How does a binder grip a site where greasy side chains lie beside exposed backbone and charged residues? It has to cover the nonpolar surface while giving the polar groups hydrogen-bond partners in place of water. That is the problem posed by this target, the erythromycin biosynthesis protein CIII-like C-terminal domain-containing protein from Bacteroidota.

The target sequence, possibly a single domain: MPRADIYITNGGYGGTLLAIQHGLPMVAAGINEGKNEICARIGYFKLGIDLKTEKPTPQKIRMAVKNIFSNPEYKKNVEKLRNQFRQYNTNKLAADHILNLVEK

The starting binder, a nanobody: QVQLVESGGGLVQAGDSLRLACAASGITSSIKSVGWFRQAPGKEREYIARIYISIGMTYYADSVKGRYTISRDNAKNTAYLQMNSLKPEDTANYYCAADTRNRISRGGFTDDYWGQGTQVTVSS

Co-folded model of the target and the binder:
């Protein structure tokens, strides 16, 4: 069965974790309610592209999708993190792992 | 909840054109993309086209690329599949489907809502 290749998210914590668990790179667009921090981490770790807006234009989304499809590192990064999640088997431990990548 | 109704099927000759319509009703603001599938007797269902409503992206399977065009009339909540240069091999039940999730795929997915189908028969 064909599956999704890219997830479009507003940076919600649960949706971000679900996308990682499914190995899906993301197009992230969210600012409010702390979502800009999750979106910034998605972009920094190249799990996807952070559009840095609450209201992305169709053109920005299309360009981000094209860029993700052209660069296999996004998928590889998400799959690597997914495998780390499976190894630790907790949401808290996985979240701490993401935060520790920034600290180093 | 969303309801989808296909129309525009029928019997045509090889080389003809036909336009299918997929009219959506119910909570149509939840629809993020509309896809078209077809199934010939005894064969697996084939994913053939999709339109992503807000971003305007389209997808076509290689089997129909260049011959089929998907479009949408937002005011009527209706997606269209224009089928040109029809061949006997295009004979199938055609289904539209709607997905409500914010996702992109170059293949198909399991859509949330499905129409009942409309038959297209292409005679030689």
């Amino acid at each position: 069965m064909p599956r999704a290749d890219i997830y479009i998210t507003n940076g919600g914590y649960g949706g971000t974790l679900l996308a990682i668990q499914h190995g899906l790179p993301m197009v992230a667009a969210g600012i409010n309610e702390g979502k800009n921090e999750i979106c910034a981490r998605i972009g920094y770790f190249k799990l996807g592209i952070d559009l840095k807006t609450e209201k992305p234009t169709p053109q920005k989304i299309r360009m981000a999708v094209k860029n993700i499809f052209s660069n296999p590192e996004y998928k590889k990064n998400v799959e690597k993190l997914r495998n780390q999640f499976r190894q630790y088997n907790t949401n808290k431990l996985a979240a701490d792992h993401i935060l520790n990548l920034v600290e180093k | 909840q969303v309801q989808l109704v296909e129309s525009g099927g029928g019997l045509v000759q090889a080389g003809d054109s036909l336009r299918l319509a997929c009219a959506a009703s119910g909570i149509t603001s939840s629809i993020k993309s509309v896809g078209w599938f077809r199934q010939a007797p005894g064969k697996e269902r084939e994913y053939i086209a999709r339109i992503y409503i807000s971003i305007g992206m389209t997808y076509y399977a290689d089997s129909v690329k260049g011959r089929y065009t998907i479009s949408r009339d937002n005011a009527k909540n209706t997606a269209y599949l224009q089928m040109n240069s029809l061949k006997p091999e295009d004979t199938a039940n055609y289904y539209c489907a709607a997905d409500t999730r914010n996702r992109i795929s170059r293949g198909g997915f399991t859509d949330d809502y499905w129409g009942q189908g409309t038959q297209v028969t292409v005679s030689s």

Residues are numbered sequentially along each chain, not by an antibody scheme. All structures and outcomes here are computed, so they are plausible predictions that no measurement has verified.

At the start, the binder's CDR2 loop rests on a target helix, while CDR3 pairs with the backbone of target Asp5, Ile6 and Ile8. Each mutant carries substitutions in the binder and is made from, and compared with, the incumbent, the best design so far.

## Mutant 1

What does I55L/G108S/T110D do to the starting design?

Prediction: It is expected to hurt badly. In the incumbent, Ile55 in CDR2 lies against target Pro58 and Ile61, and its backbone hydrogen-bonds to target Arg62. Gly108 and Thr110 in CDR3 only graze target Arg3 and Met1. The mutant has no reliable placement on the target, and no single substitution can be blamed.

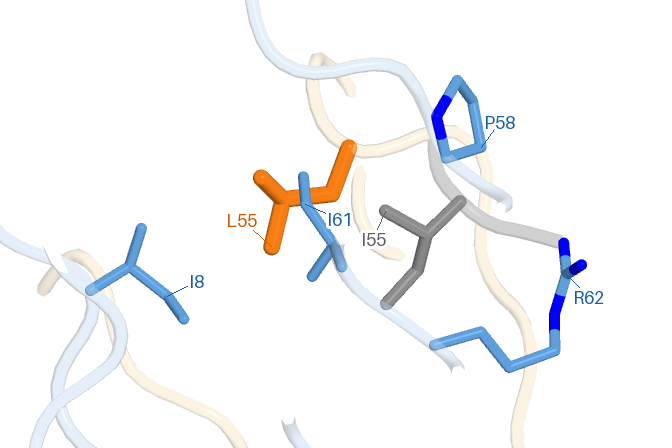
Close-up of I55L, with the old side chain gray, the new one orange, and target Ile8, Pro58, Ile61 and Arg62 blue. Each close-up shows one of several predicted models, with close polar atoms joined by dashes; the discussion ignores those that don't recur across predictions.

## Mutant 2

How does S105H/F109Y fare?

Prediction: The modelled interface deteriorates sharply. The binder's Ser105 hydrogen-bonds to the backbone of target Arg3 and sits against target Ala4, which binder Phe109 just brushes. The mutant's binding mode is uncertain. A histidine ring may not fit where serine's small hydroxyl meets the backbone, though the tyrosine could also contribute.

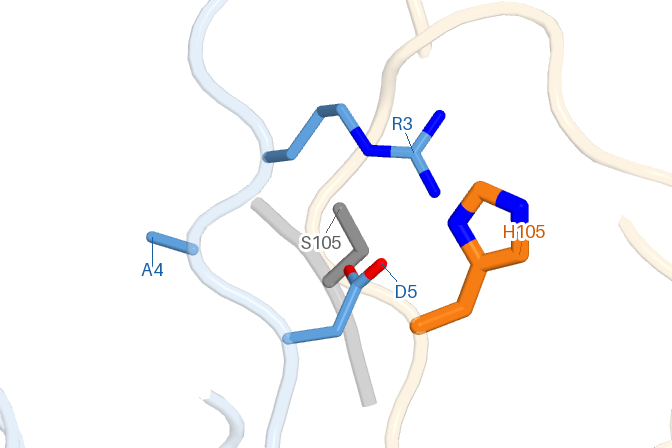
S105H beside target Arg3, Ala4 and Asp5.

## Mutant 3

What happens with G108S/T110D alone?

Prediction: This pair is expected to hurt greatly, so it suffices for a loss without I55L. The original residues hardly reach the target, and their contacts do not explain why a well-defined complex disappears. One possibility is that CDR3 needs a backbone shape at position 108 that glycine adopts most easily.

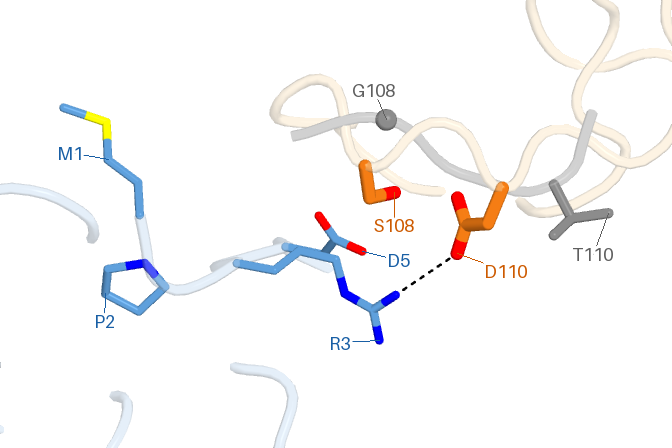
G108S/T110D near target Met1, Pro2, Arg3 and Asp5.

## Mutant 4

What follows from I55V/M57V/G108E?

Prediction: The modelled interface deteriorates severely. Binder Ile55 and Met57 cover the target helix, the methionine lying on its Arg62 and Val65. No convincing arrangement emerges for the mutant. Valines may be too short to cover that surface, but the binder also loses Gly108 again.

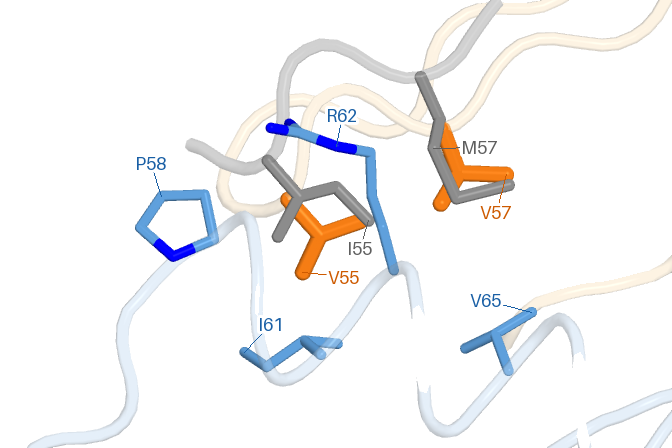
I55V/M57V facing target Pro58, Ile61, Arg62 and Val65.

## Mutant 5

Does N102Y/R106N help or hurt?

Prediction: It is expected to hurt a great deal. Binder Asn102 pairs backbone to backbone with target Ile8 and leans on it. Binder Arg106 hydrogen-bonds through its backbone to target Asp5 and rests on target Phe69. The mutant's contacts are unresolved, but asparagine plausibly lacks the long carbon chain that arginine can lay against an aromatic ring.

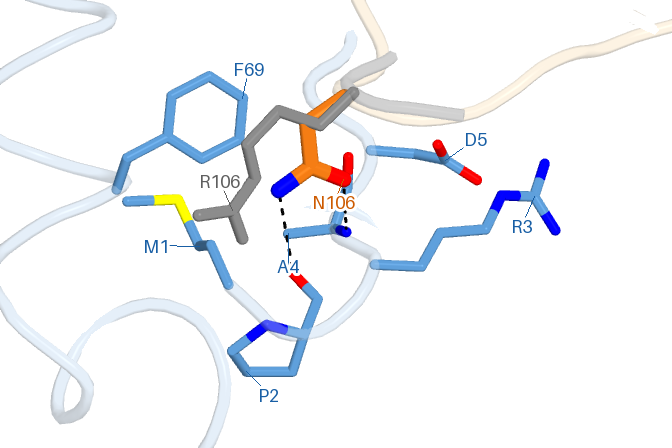
R106N with the target's Met1 to Asp5 and Phe69.

## Mutant 6

What is the effect of I55F/R106Q?

Prediction: The modelled interface deteriorates, though less drastically than in the preceding mutants. The binder can no longer be positioned with confidence. Phenylalanine may crowd target Pro58 and Ile61, where isoleucine fits, while glutamine removes a positive charge near target Asp5. Either could be responsible.

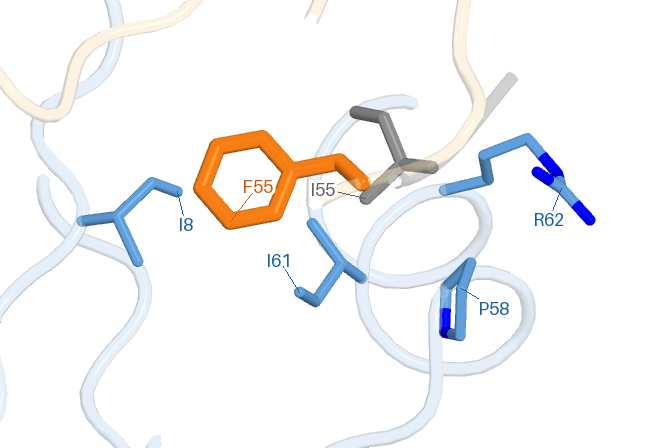
I55F among target Ile8, Pro58, Ile61 and Arg62.

## Mutant 7

How does the binder respond to S54A/I55V/G107R?

Prediction: The combination is expected to hurt severely. Binder Ser54 and Gly107 only skim target Pro58 and Asp5, respectively, so Ile55 is the one substantial contact altered. A shorter side chain there or a stiffer CDR3 could explain the loss, but the mutant offers no dependable complex to inspect.

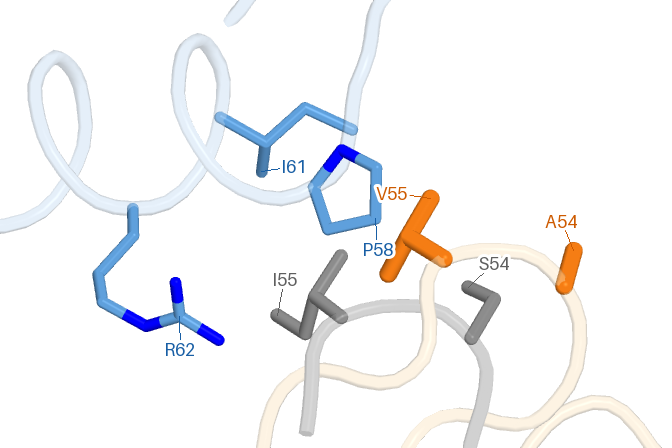
S54A/I55V next to target Pro58, Ile61 and Arg62.

## Mutant 8

What comes of R103M/S105N/G107V, all in CDR3?

Prediction: The modelled interface deteriorates greatly. In the incumbent, Arg103 and Ser105 both touch target Ala4, and the serine bonds to the backbone of target Arg3. The mutant finds no clear seat. Larger residues at binder positions 105 and 107 may distort the loop, and the methionine's role cannot be separated from theirs.

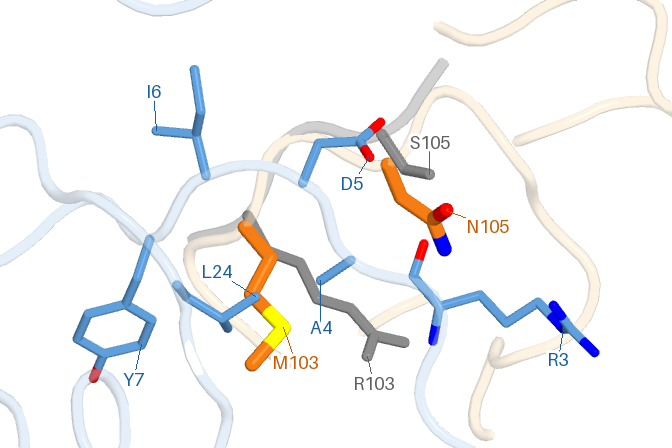
R103M/S105N along target Arg3 to Tyr7, with target Leu24.

## Mutant 9

Where does R101G/T110P lead?

Prediction: It is expected to hurt badly. Binder Arg101 has no lasting contact with the target, and Thr110 scarcely meets target Met1, so contacts do not account for the mutant's uncertain placement. Glycine loosens a backbone and proline constrains it, which might reshape CDR3 from its flanks.

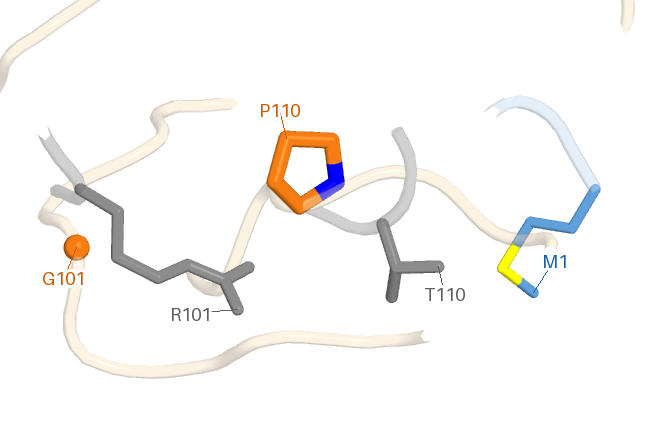
R101G/T110P overlaid on the incumbent's pose, with target Met1.

## Mutant 10

How does I55W/M57F/N102M compare with the incumbent?

Prediction: The modelled interface deteriorates steeply. Binder Ile55 and Met57 on the target helix give way to rigid aromatic rings, and the residue paired with target Ile8 changes too. No trustworthy complex results. The rings may be too bulky for this surface, although N102M could share the blame.

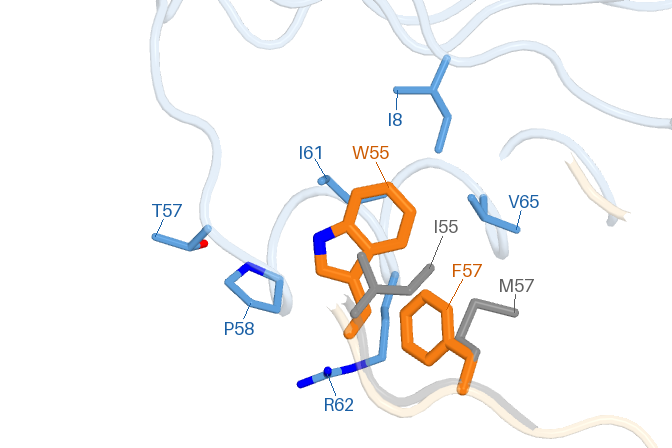
I55W/M57F overlaid on the incumbent's pose, near target Pro58, Ile61, Arg62 and Val65.

## Mutant 11

What does I104T/F109Y change?

Prediction: These substitutions are expected to hurt greatly. Binder Ile104 links both parts of the site: its backbone pairs with target Asp5 and Ile6, while it nestles against target Ile8, Val65 and Phe69. Smaller, polar threonine probably suits that greasy patch poorly. The mutant's position is undetermined, however, and F109Y is not tested alone.

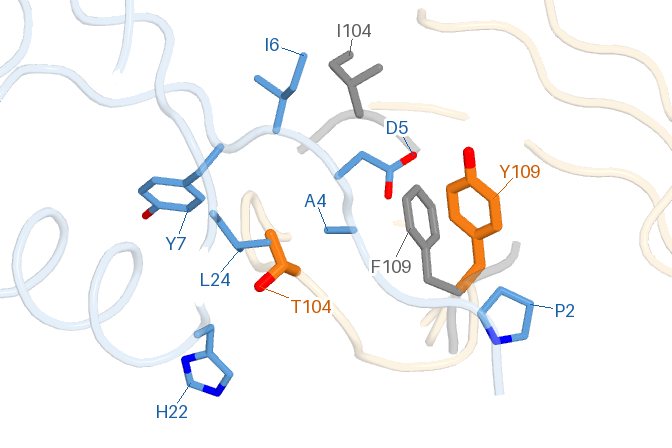
I104T/F109Y overlaid on the incumbent's pose, with target residues including Ala4, Asp5, Ile6 and Tyr7.

## Mutant 12

What if the binder carries N102D/S105G?

Prediction: The modelled interface deteriorates sharply. Aspartate would bring a negative charge beside nonpolar target Ile8, and glycine removes the hydroxyl that bonds to the backbone of target Arg3. Either might explain why the mutant lacks a credible binding mode.

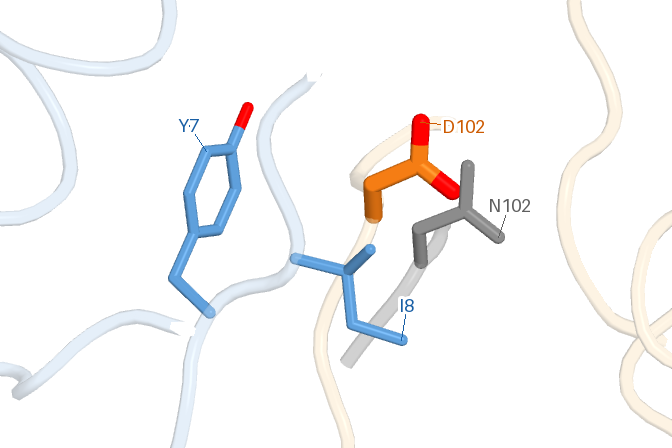
N102D beside target Tyr7 and Ile8.

## Mutant 13

What is the effect of I53L/F109I/T110D?

Prediction: The modelled interface improves greatly, and this mutant becomes the incumbent, carrying all three substitutions forward. Where binder Phe109 only brushes target Ala4, Ile109 settles against target Arg3. Binder position 53 makes no persistent contact before or after, and Asp110 gives up threonine's faint touch on target Met1. Elsewhere, binder Met57 gains contact with target Lys66, and binder Tyr59 with target Phe69.

Isoleucine may fit the nonpolar stem of the arginine better than a flat ring does, but the credit belongs to the set. Since Asp110 is acceptable here, suspicion for mutant 3 shifts toward G108S.

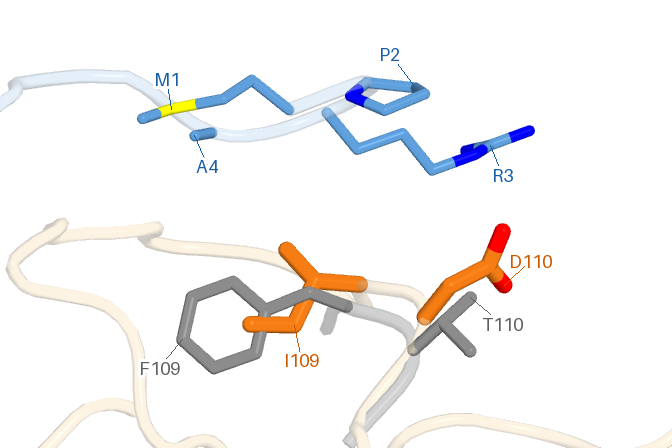
F109I/T110D near target Met1, Pro2, Arg3 and Ala4.

## Mutant 14

How does N102D/S105G/I109F fare on this incumbent?

Prediction: It is expected to hurt severely. The mutant removes the isoleucine and the serine hydroxyl that engage target Arg3, and it cannot be placed reliably. N102D/S105G is already damaging in mutant 12, so the loss need not come from restoring binder Phe109.

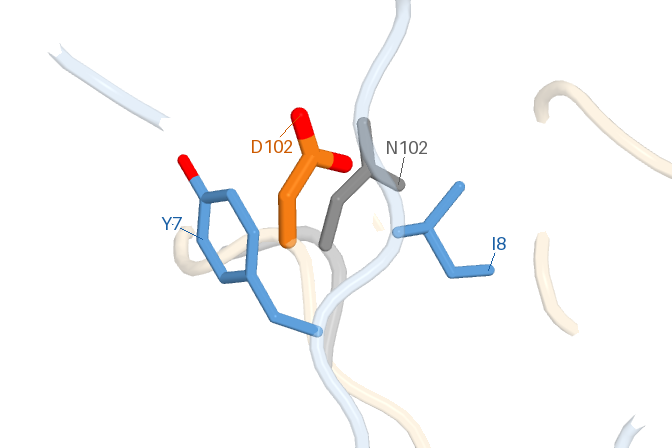
N102D with target Tyr7 and Ile8.

## Mutant 15

What results from I55F/N102K/R106G?

Prediction: The modelled interface deteriorates drastically. The incumbent's Arg106 forms a salt bridge with target Asp5 as well as lying on target Phe69, and glycine can supply neither side-chain interaction. A ring at binder position 55 and a charge beside target Ile8 may add to the harm. With no settled complex, these causes remain entangled.

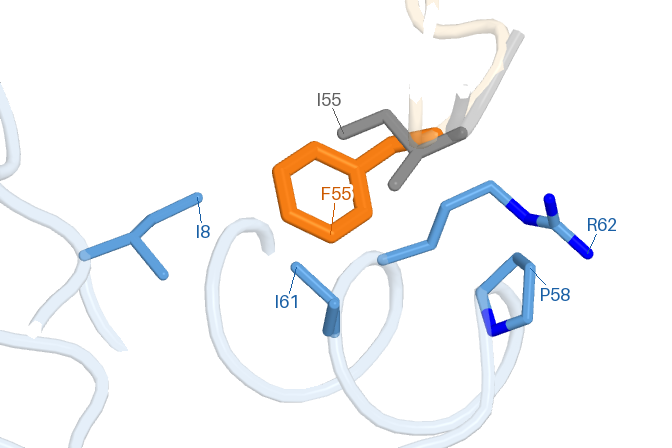
I55F overlaid on the incumbent's pose, among target Ile8, Pro58, Ile61 and Arg62.

## Mutant 16

Does R103L/I104T help or hurt?

Prediction: The pair is expected to hurt badly. The incumbent's Arg103 rests on target Ala4, and its Ile104 sits among target Ile6, Ile8, Val65 and Phe69. As in mutant 11, threonine at 104 accompanies an ill-defined complex. This suggests that the patch needs a fully hydrophobic partner, though neither mutant isolates the substitution.

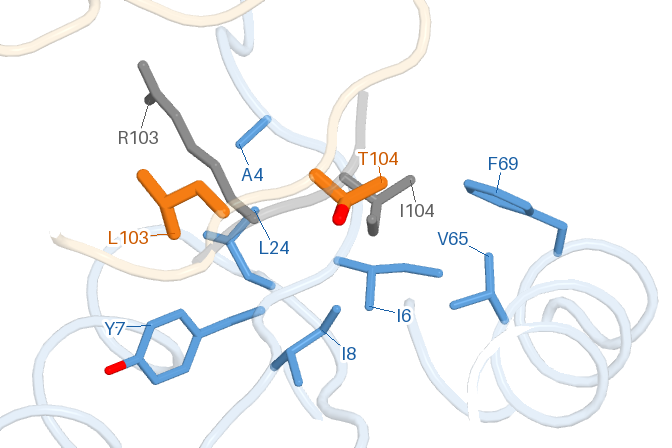
R103L/I104T with target residues including Ala4, Ile6, Ile8, Val65 and Phe69.

## Mutant 17

What happens with I55L/R103I?

Prediction: It is expected to help greatly, and both substitutions pass into the new incumbent. Binder Leu55 keeps the contacts with target Pro58 and Ile61 and the backbone hydrogen bond to target Arg62. Binder Ile103 touches target Ala4, as arginine does, while binder Met57 loses its contact with target Lys66.

These contacts do not explain the gain. Leucine may match the helix more closely, and β-branched isoleucine may favor the extended backbone that CDR3 uses to pair with the target. Neither substitution is tested alone.

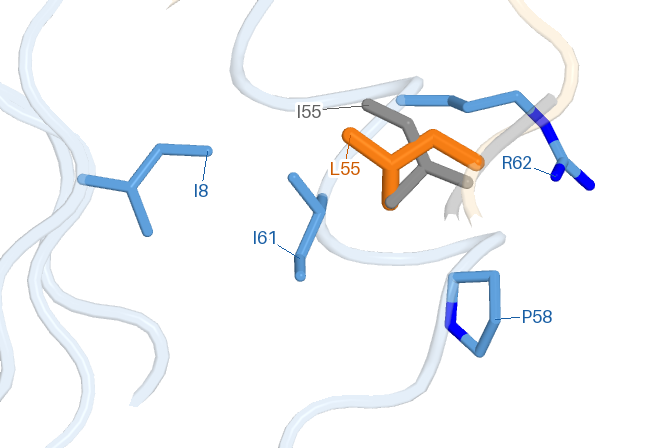
I55L facing target Ile8, Pro58, Ile61 and Arg62.

## What does this target want from a binder?

The best design overall is mutant 17, which carries I53L/I55L/R103I/F109I/T110D and has a confidently modelled interface far better than that of the start.

Its sequence: QVQLVESGGGLVQAGDSLRLACAASGITSSIKSVGWFRQAPGKEREYIARIYLSLGMTYYADSVKGRYTISRDNAKNTAYLQMNSLKPEDTANYYCAADTRNIISRGGIDDDYWGQGTQVTVSS

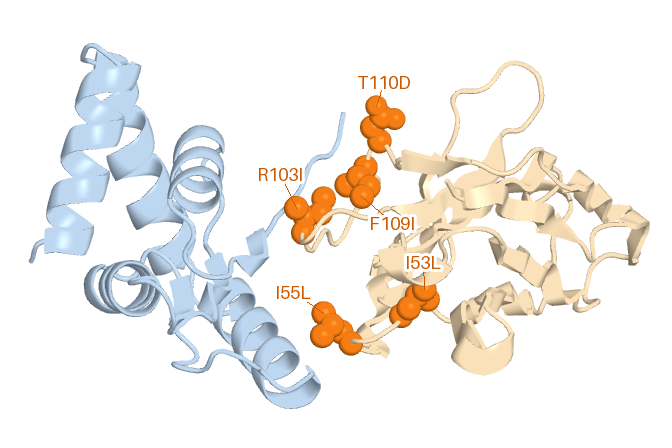
The whole final complex, with the target pale blue, the binder pale orange, and side chains that differ from the start as orange spheres.

The predictions favor a CDR3 whose backbone, at Asn102 and Ile104, pairs with target Asp5, Ile6 and Ile8. Binder Ile104 also supplies a hydrophobic side chain for the patch of target Ile6, Ile8, Val65 and Phe69. Around it, the favored binder has a small hydroxyl at 105 for the backbone of target Arg3, arginine at 106 for target Asp5 and Phe69, and isoleucines at 103 and 109 against target Ala4 and Arg3.

On the target helix, the predictions favor medium-sized nonpolar side chains from CDR2, namely Leu55 and Met57, with binder Tyr59 reaching target Phe69.

They disfavor mutants with valine or aromatic rings at binder positions 55 and 57, threonine at 104, or replacements for Asn102, Ser105, Arg106, Gly107 and Gly108. The loop-flanking pair R101G/T110P and both mutants with Tyr109 also fare poorly. Because every mutant combines substitutions, these warnings are provisional for any single position: I55L and T110D each appear in heavy losses, yet both belong to the best design.